Mutations in a nanobody designed against YhbY

The target was the bacterial ribosome assembly RNA-binding protein YhbY, with this sequence: MLTTKQTVKLRSMAMNLKDIFQVGKEGLSHNIIKGIRDAIEAHELVKISVLKTVETPIKEIALDIASQTNSQLVQIIGRNIVLYRASKKRIIKF

The starting nanobody had this sequence: QVQLVESGGGLVQPGGSLRLSCAASGITFSILAMGWYRQAPGKQRELVARSVIESYTRYADSVKGRFTISRDNDKSTVYLQMNSLKPEDTAVYYCNIIERLTPAGRSTESWGQGTQVTVSS

The two are predicted to dock like this:
């Protein structure tokens, strides 16, 4: 569970991230969910974009990804989703 | 500052094979993703293949089963093995990386100069 201060810090950091995953019309396949989960473990804070061809509301997609990856939804910025989970490496310090 | 050097392009007959290489130097902290895009004359640049965190690979539908992306993290190099080449694969192929510049998460995207692949009889 993130505190308010932790969330503010993560959102500030997210402004400097590039999205590395794109969710398209194929949706949330097992492969992309596994990839996102692995990336969160390696880097803790990850940005995902949702292509305009996807009609599902972005908040619904964001909550679904967060649930399937056991991560926390930090922010939605337009069609970008920011997720966080602390890893054993503790890369991001609060 | 990262620099990307592509090699391996050239002229090949339909059905032939080429292997592209892209070596990255000047990496500050870590590489998040490496990949290949291509641009044919009069067309927009399109994704060919991308490798994210070694465990996730995405291919354009038009190249699935014919192209294989791989990476050698020790050499910061990404490869594209292109088999069963067709005239429609003719394009300039660009290497692309996304790197994390600090442990705290700033990231940036970089592109190579491109290497020409021409498939012609």
């Amino acid at each position: 569970m993130l505190t308010t201060k932790q969330t503010v810090k993560l959102r500030s950091m997210a402004m400097n991230l590039k999205d590395i995953f794109q969710v398209g019309k194929e949706g949330l396949s097992h492969n992309i969910i596994k990839g996102i989960r692995d990336a969160i473990e390696a880097h803790e804070l990850v940005k995902i974009s949702v292509l305009k061809t996807v009609e599902t509301p972005i908040k619904e997609i964001a909550l679904d990804i967060a649930s399937q990856t056991n991560s926390q939804l930090v922010q939605i910025i337009g069609r970008n989703i920011v997720l966080y989970r602390a890893s054993k490496k503790r890369i991001i310090k609060f | 500052q990262v620099q990307l050097v592509e090699s391996g392009g050239g002229l090949v007959q339909p059905g032939g094979s080429l292997r592209l290489s892209c070596a990255a130097s000047g990496i500050t902290f870590s590489i998040l993703a490496m990949g290949w895009y291509r641009q044919a004359p009069g067309k927009q640049r399109e994704l060919v293949a991308r490798s994210v965190i070694e465990s996730y690979t995405r291919y354009a539908d038009s190249v699935k089963g014919r192209f294989t992306i791989s990476r050698d993290n020790d050499k910061s190099t990404v490869y594209l093995q292109m088999n069963s080449l067709k005239p429609e694969d003719t394009a300039v192929y660009y290497c692309n990386i996304i790197e994390r510049l600090t442990p705290a998460g700033r990231s940036t995207e970089s592109w190579g100069q491109g290497t020409q692949v021409t498939v012609s009889s």

Residues are numbered sequentially along each chain, not by an antibody numbering scheme. Every structure and every binding outcome here was computed, and nothing was measured.

The site centered on a target loop running from L17 to I20 and the strand residue F21 just after it, with helical residues alongside. In the starting model, the nanobody's CDR1 placed L32 against target I20 and H43. CDR2 covered target I20 and F21 and reached the helix bearing N31, I32, D38 and A39. CDR3 lay along target N16, L17 and K18 and hydrogen bonded to the backbone of target H43 and L45. Each trial mutated the best design so far, called the template, and was compared with it.

Trial 1. T108W, in CDR3, was predicted to bind about as well as the template. The threonine had only grazed target K18, and the tryptophan found no lasting contact. Elsewhere, binder R100 lost its hydrogen bond to the backbone of target H43. A large aromatic ring probably offered little at a position so marginal to the interface. The starting design remained the template.

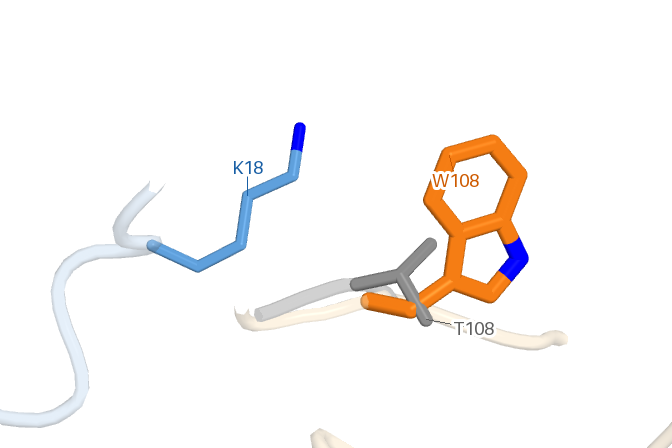
T108W near target K18, with the old side chain in gray, the new one in orange and target residues in blue. Each close-up shows one of several predicted models, with close polar atoms joined by dashes; a bond that most other predictions lack is treated as absent in the text.

Trial 2. With S30I, in CDR1, the nanobody was predicted to bind much worse. The serine had made only glancing contact with target H43, yet the isoleucine variant could not be placed reliably on the target. So faint a contact did not explain the loss, though a branched hydrophobic residue may have disturbed the shape of CDR1. The mutation was dropped.

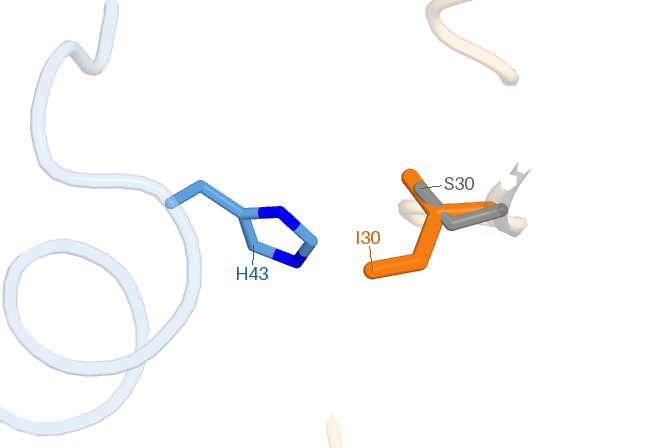
S30I near target H43, with the variant overlaid on the template's pose.

Trial 3. V52R, in CDR2, was predicted to bind much more weakly. The valine had rested against target I20 and F21, a hydrophobic patch in the middle of the site, and with arginine the model settled on no dependable binding mode. A long, charged side chain was probably hard to accommodate where a compact, nonpolar one had fitted. Valine stayed.

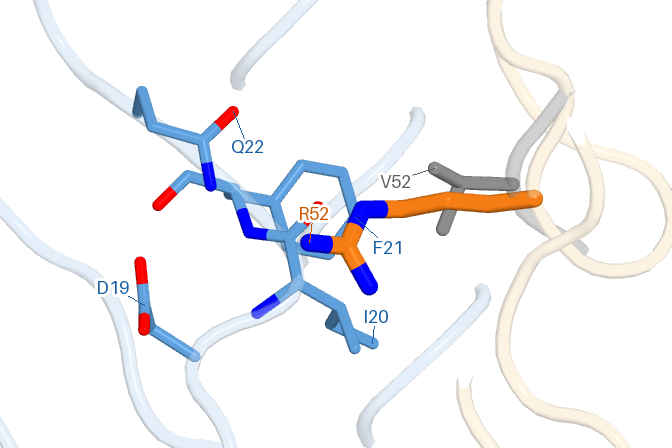
V52R beside target D19, I20, F21 and Q22, with the variant overlaid on the template's pose.

Trial 4. The CDR3 mutation S107A was predicted to bind far worse. The serine had formed a backbone-to-backbone hydrogen bond with target N16, leaned on L17 and hydrogen bonded to the backbone of K18. With alanine, the placement of the nanobody became uncertain. Alanine keeps the backbone groups but lacks the hydroxyl, which suggested that a polar side chain helped hold CDR3 against this loop. The template was unchanged.

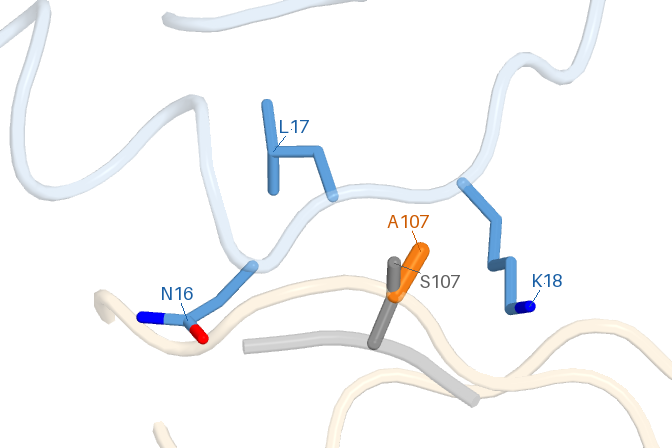
S107A beside target N16, L17 and K18, with the variant overlaid on the template's pose.

Trial 5. S107D, at the same position, was predicted to bind far more tightly. The aspartate preserved the hydrogen bonding to the backbone of target N16 and K18, stayed against L17 and now also nestled against K18. The gain came even though binder R100 lost its bond to the backbone of target H43 and binder R106 lost contact with N16. Aspartate is short and accepts hydrogen bonds well, and its negative charge may have suited the neighboring lysine, although no salt bridge to it was seen. This variant became the template.

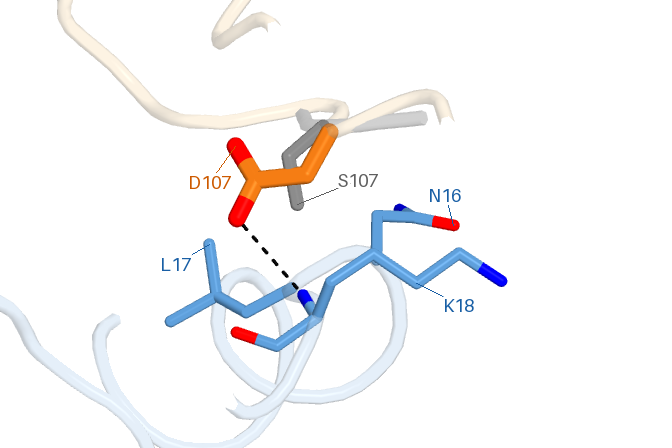
S107D beside target N16, L17 and K18.

Trial 6. L32T, in CDR1, was predicted to bind worse. The threonine touched target I20 and H43, just as the leucine had, and binder R100 gained a contact with H43, so no missing partner accounted for the result. The smaller, more polar side chain probably covered the hydrophobic I20 less effectively. Leucine was retained.

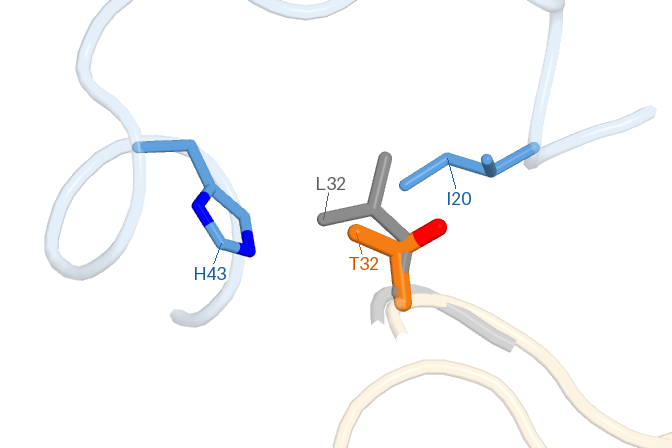
L32T beside target I20 and H43.

Trial 7. After R100V, in CDR3, the design was predicted to bind much more weakly. The arginine had hydrogen bonded to the backbone of target L45, and the valine variant yielded no trustworthy complex. Valine has neither the reach of arginine nor its side-chain hydrogen bond donors, so the mutation may have removed an anchor for CDR3. It was not carried forward.

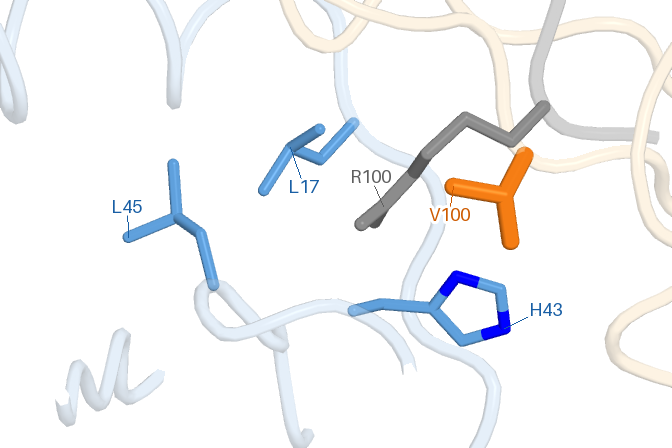
R100V near target L17, H43 and L45, with the variant overlaid on the template's pose.

Trial 8. L32F/P103I, changing CDR1 and CDR3 together, was predicted to bind worse. The phenylalanine kept the leucine's contacts with target I20 and H43 and extended to A39. At position 103, proline had brushed target I91 and I92, and isoleucine brushed M13 and I91. Binder R100 also came against target L17 and H43, and binder T102 hydrogen bonded to H43. These added contacts did not explain the decline. The ring may have fitted poorly, or CDR3 may have needed the stiffness of proline, but the trial could not separate the two. Neither mutation was kept.

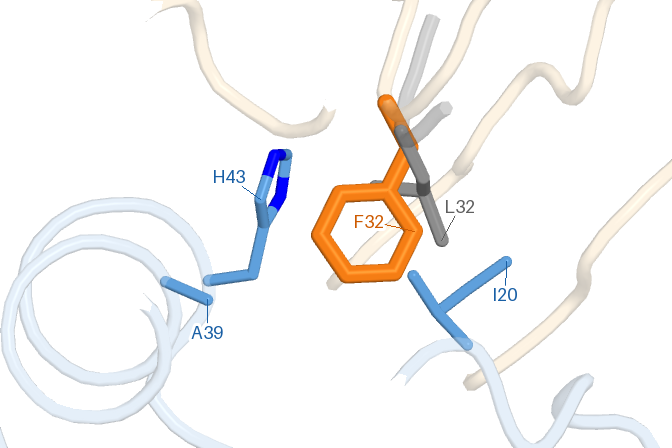
L32F beside target I20, A39 and H43.

Trial 9. D107F was predicted to bind far more weakly. The aspartate had lain against target L17 and K18 and bonded to the backbone of N16 and K18, whereas the phenylalanine variant had no reliable docked position. Both nonpolar replacements here, small alanine and large phenylalanine, had fared badly, while serine and aspartate supported the interface. That pattern pointed to a need for a short side chain able to hydrogen bond. D107 stayed in the template.

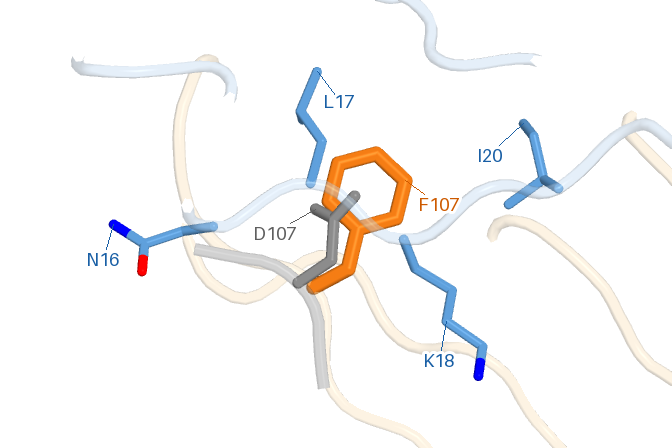
D107F beside target N16, L17, K18 and I20.

Trial 10. With G105M, in CDR3, the nanobody was predicted to bind better. Glycine, lacking a side chain, had only skimmed target L17. The methionine reached target M13, I91 and I92, a hydrophobic cluster formed by a helix and a loop near the C-terminus. Binder T102 also settled against target I91, R106 regained its contact with N16, and R50 formed a hydrogen bond to the backbone of I20. The flexible, nonpolar side chain probably helped by burying surface that had been largely unused. G105M joined S107D in the template.

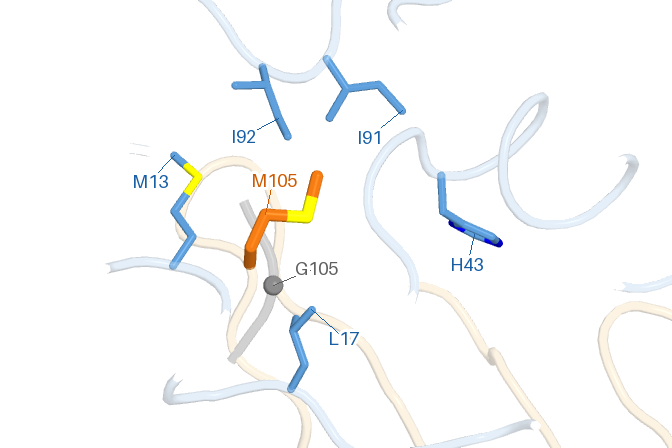
G105M among target M13, L17, H43, I91 and I92.

Trial 11. The pair Y56Q/R100S, in CDR2 and CDR3, was predicted to bind much worse. The tyrosine had lain against target F21, N31 and I32, and the arginine had bonded to the backbone of L45. Without them, the model could not position the nanobody with any certainty. Losing R100 alone had been costly in trial 7, so this result said little about glutamine at position 56 by itself. Both mutations were discarded.

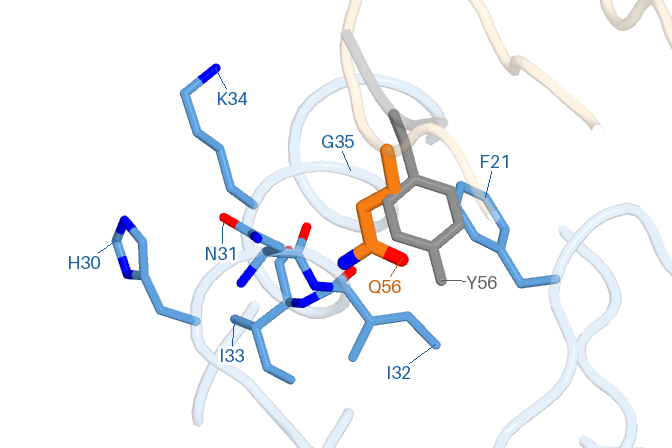
Y56Q near target F21 and the stretch from H30 to G35, with the variant overlaid on the template's pose.

Trial 12. R50V, in CDR2, was predicted to bind far worse. The arginine had hydrogen bonded to the backbone of target I20, and no credible binding mode emerged with valine. Although I20 has a hydrophobic side chain, its backbone is polar, and a short nonpolar residue probably could not replace a long one able to bond to that stretch of main chain. The template kept R50.

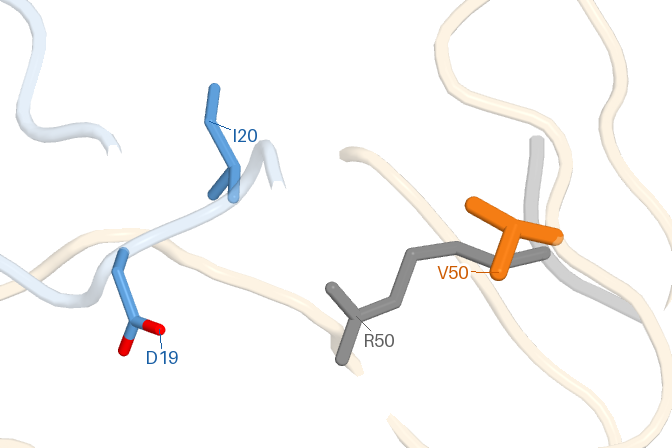
R50V beside target D19 and I20, with the variant overlaid on the template's pose.

Trial 13. T102S/E109R, both in CDR3, left predicted binding essentially unchanged. The threonine had sat against target I91, which the serine only just reached, while binder P103 moved into contact with it. The glutamate had lightly touched target K18, and the arginine made no persistent contact. Both positions appeared tolerant, with the proline perhaps making up for the lost methyl group, although opposing effects could have cancelled. The template stayed as it was.

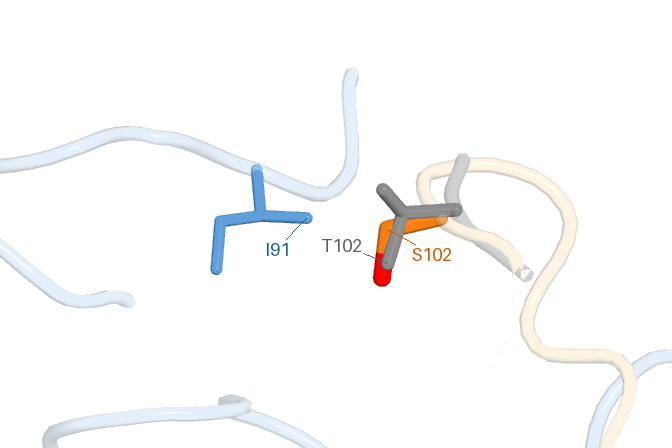
T102S beside target I91.

Trial 14. The CDR2 pair E54S/R58W was predicted to bind more tightly. The glutamate had made no stable contact, whereas the serine hydrogen bonded to the backbone of target G35 and sat against D38. R58, which began the run in a salt bridge with target E26, was by now hydrogen bonded to the side chain and backbone of Q22, and the tryptophan lay against Q22 instead. Binder A33 and R50 came against target I20, and framework L47 against Q22, while R50 lost its bond to the I20 backbone and S55 its bond to D38. Closer packing may have outweighed the lost bonds, and removing a negative charge near target D38 may also have helped. Neither mutation could be credited alone, and both entered the template.

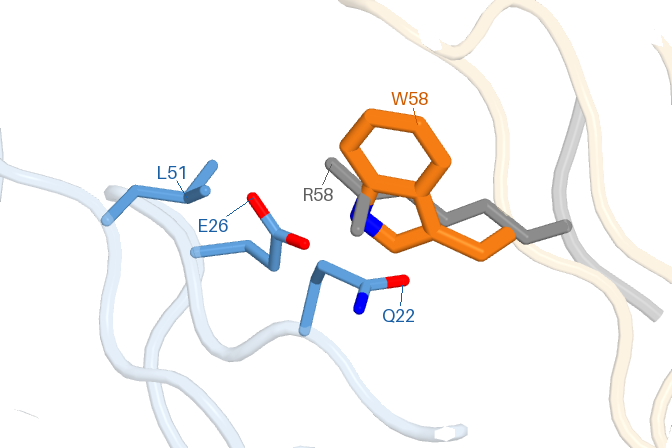
R58W near target Q22, E26 and L51.

Trial 15. Y56I was predicted to bind much more weakly. The tyrosine had spanned target F21, N31 and I32. The isoleucine kept F21 but contacted G35 and D38 in place of the other two, and binder A33 and I98 both lost touch with target I20. Hydrophobicity alone seemed insufficient here: the broad aromatic ring probably bridged the strand and helix in a way that seated the rest of the interface. That reading was also compatible with the glutamine variant in trial 11. Tyrosine was retained.

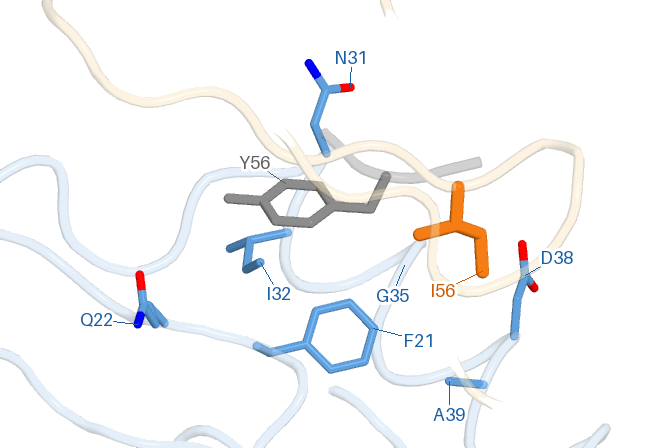
Y56I among target F21, Q22, N31, I32, G35, D38 and A39.

Trial 16. S54G was predicted to bind about the same as the template. The serine's hydrogen bond to the backbone of target G35 and its contact with D38 disappeared, and glycine put nothing lasting in their place. Those contacts therefore seemed dispensable, suggesting that the gain in trial 14 owed more to W58, to the removal of E54, or to both. The template kept its serine.

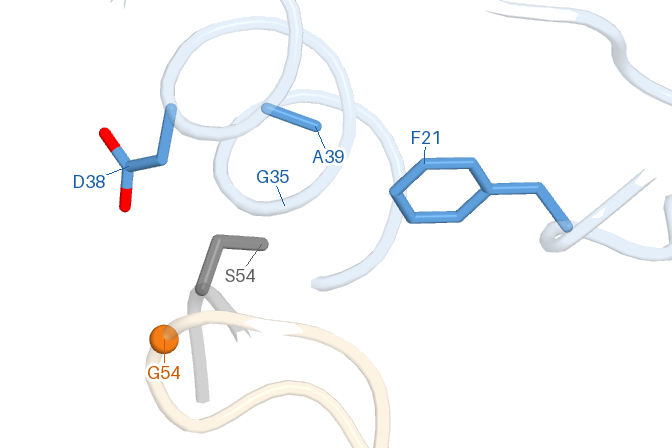
S54G near target F21, G35, D38 and A39.

The best design overall was the one from trial 14, carrying E54S/R58W/G105M/S107D. It was predicted to bind far better than the starting nanobody, and its interface was modelled with confidence.

Its sequence was: QVQLVESGGGLVQPGGSLRLSCAASGITFSILAMGWYRQAPGKQRELVARSVISSYTWYADSVKGRFTISRDNDKSTVYLQMNSLKPEDTAVYYCNIIERLTPAMRDTESWGQGTQVTVSS

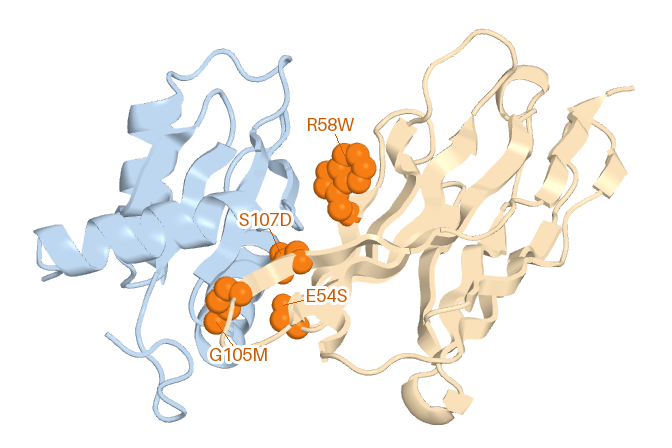
The whole final complex, with the target in pale blue, the nanobody in pale orange and the side chains that differ from the start as orange spheres.

Taken together, the predictions favored well-fitted nonpolar cover over target I20 and F21, edged by hydrogen bonds to the target's backbone. In the binder, that meant leucine at 32, compact valine at 52 and aromatic tyrosine at 56, supported by A33 and I98. CDR3 did best with a short polar residue at 107, preferably aspartate, against target N16 to K18, and with methionine at 105 reaching M13, I91 and I92. Arginine was preferred to valine at 50 and 100, where it bonded in the final model to the backbone of target D19 and L45, respectively. Tryptophan at 58, against target Q22, was favored in combination with a small, uncharged residue at 54.

Binder positions 102, 108 and 109 appeared more forgiving, even though E109 formed a salt bridge with target K18 in the final model. Target E26 had mixed framework neighbors, a salt bridge from K64 and a like charge from D61, and neither was tested. The predictions argued against arginine at 52, a nonpolar residue at 107, a smaller polar residue at 32, isoleucine at 30 or 56, and shortening either backbone-binding arginine. They also gave reason not to judge a mutation by its contacts alone, since added contacts could accompany weaker predicted binding and a hydrogen bond could be lost at no evident cost.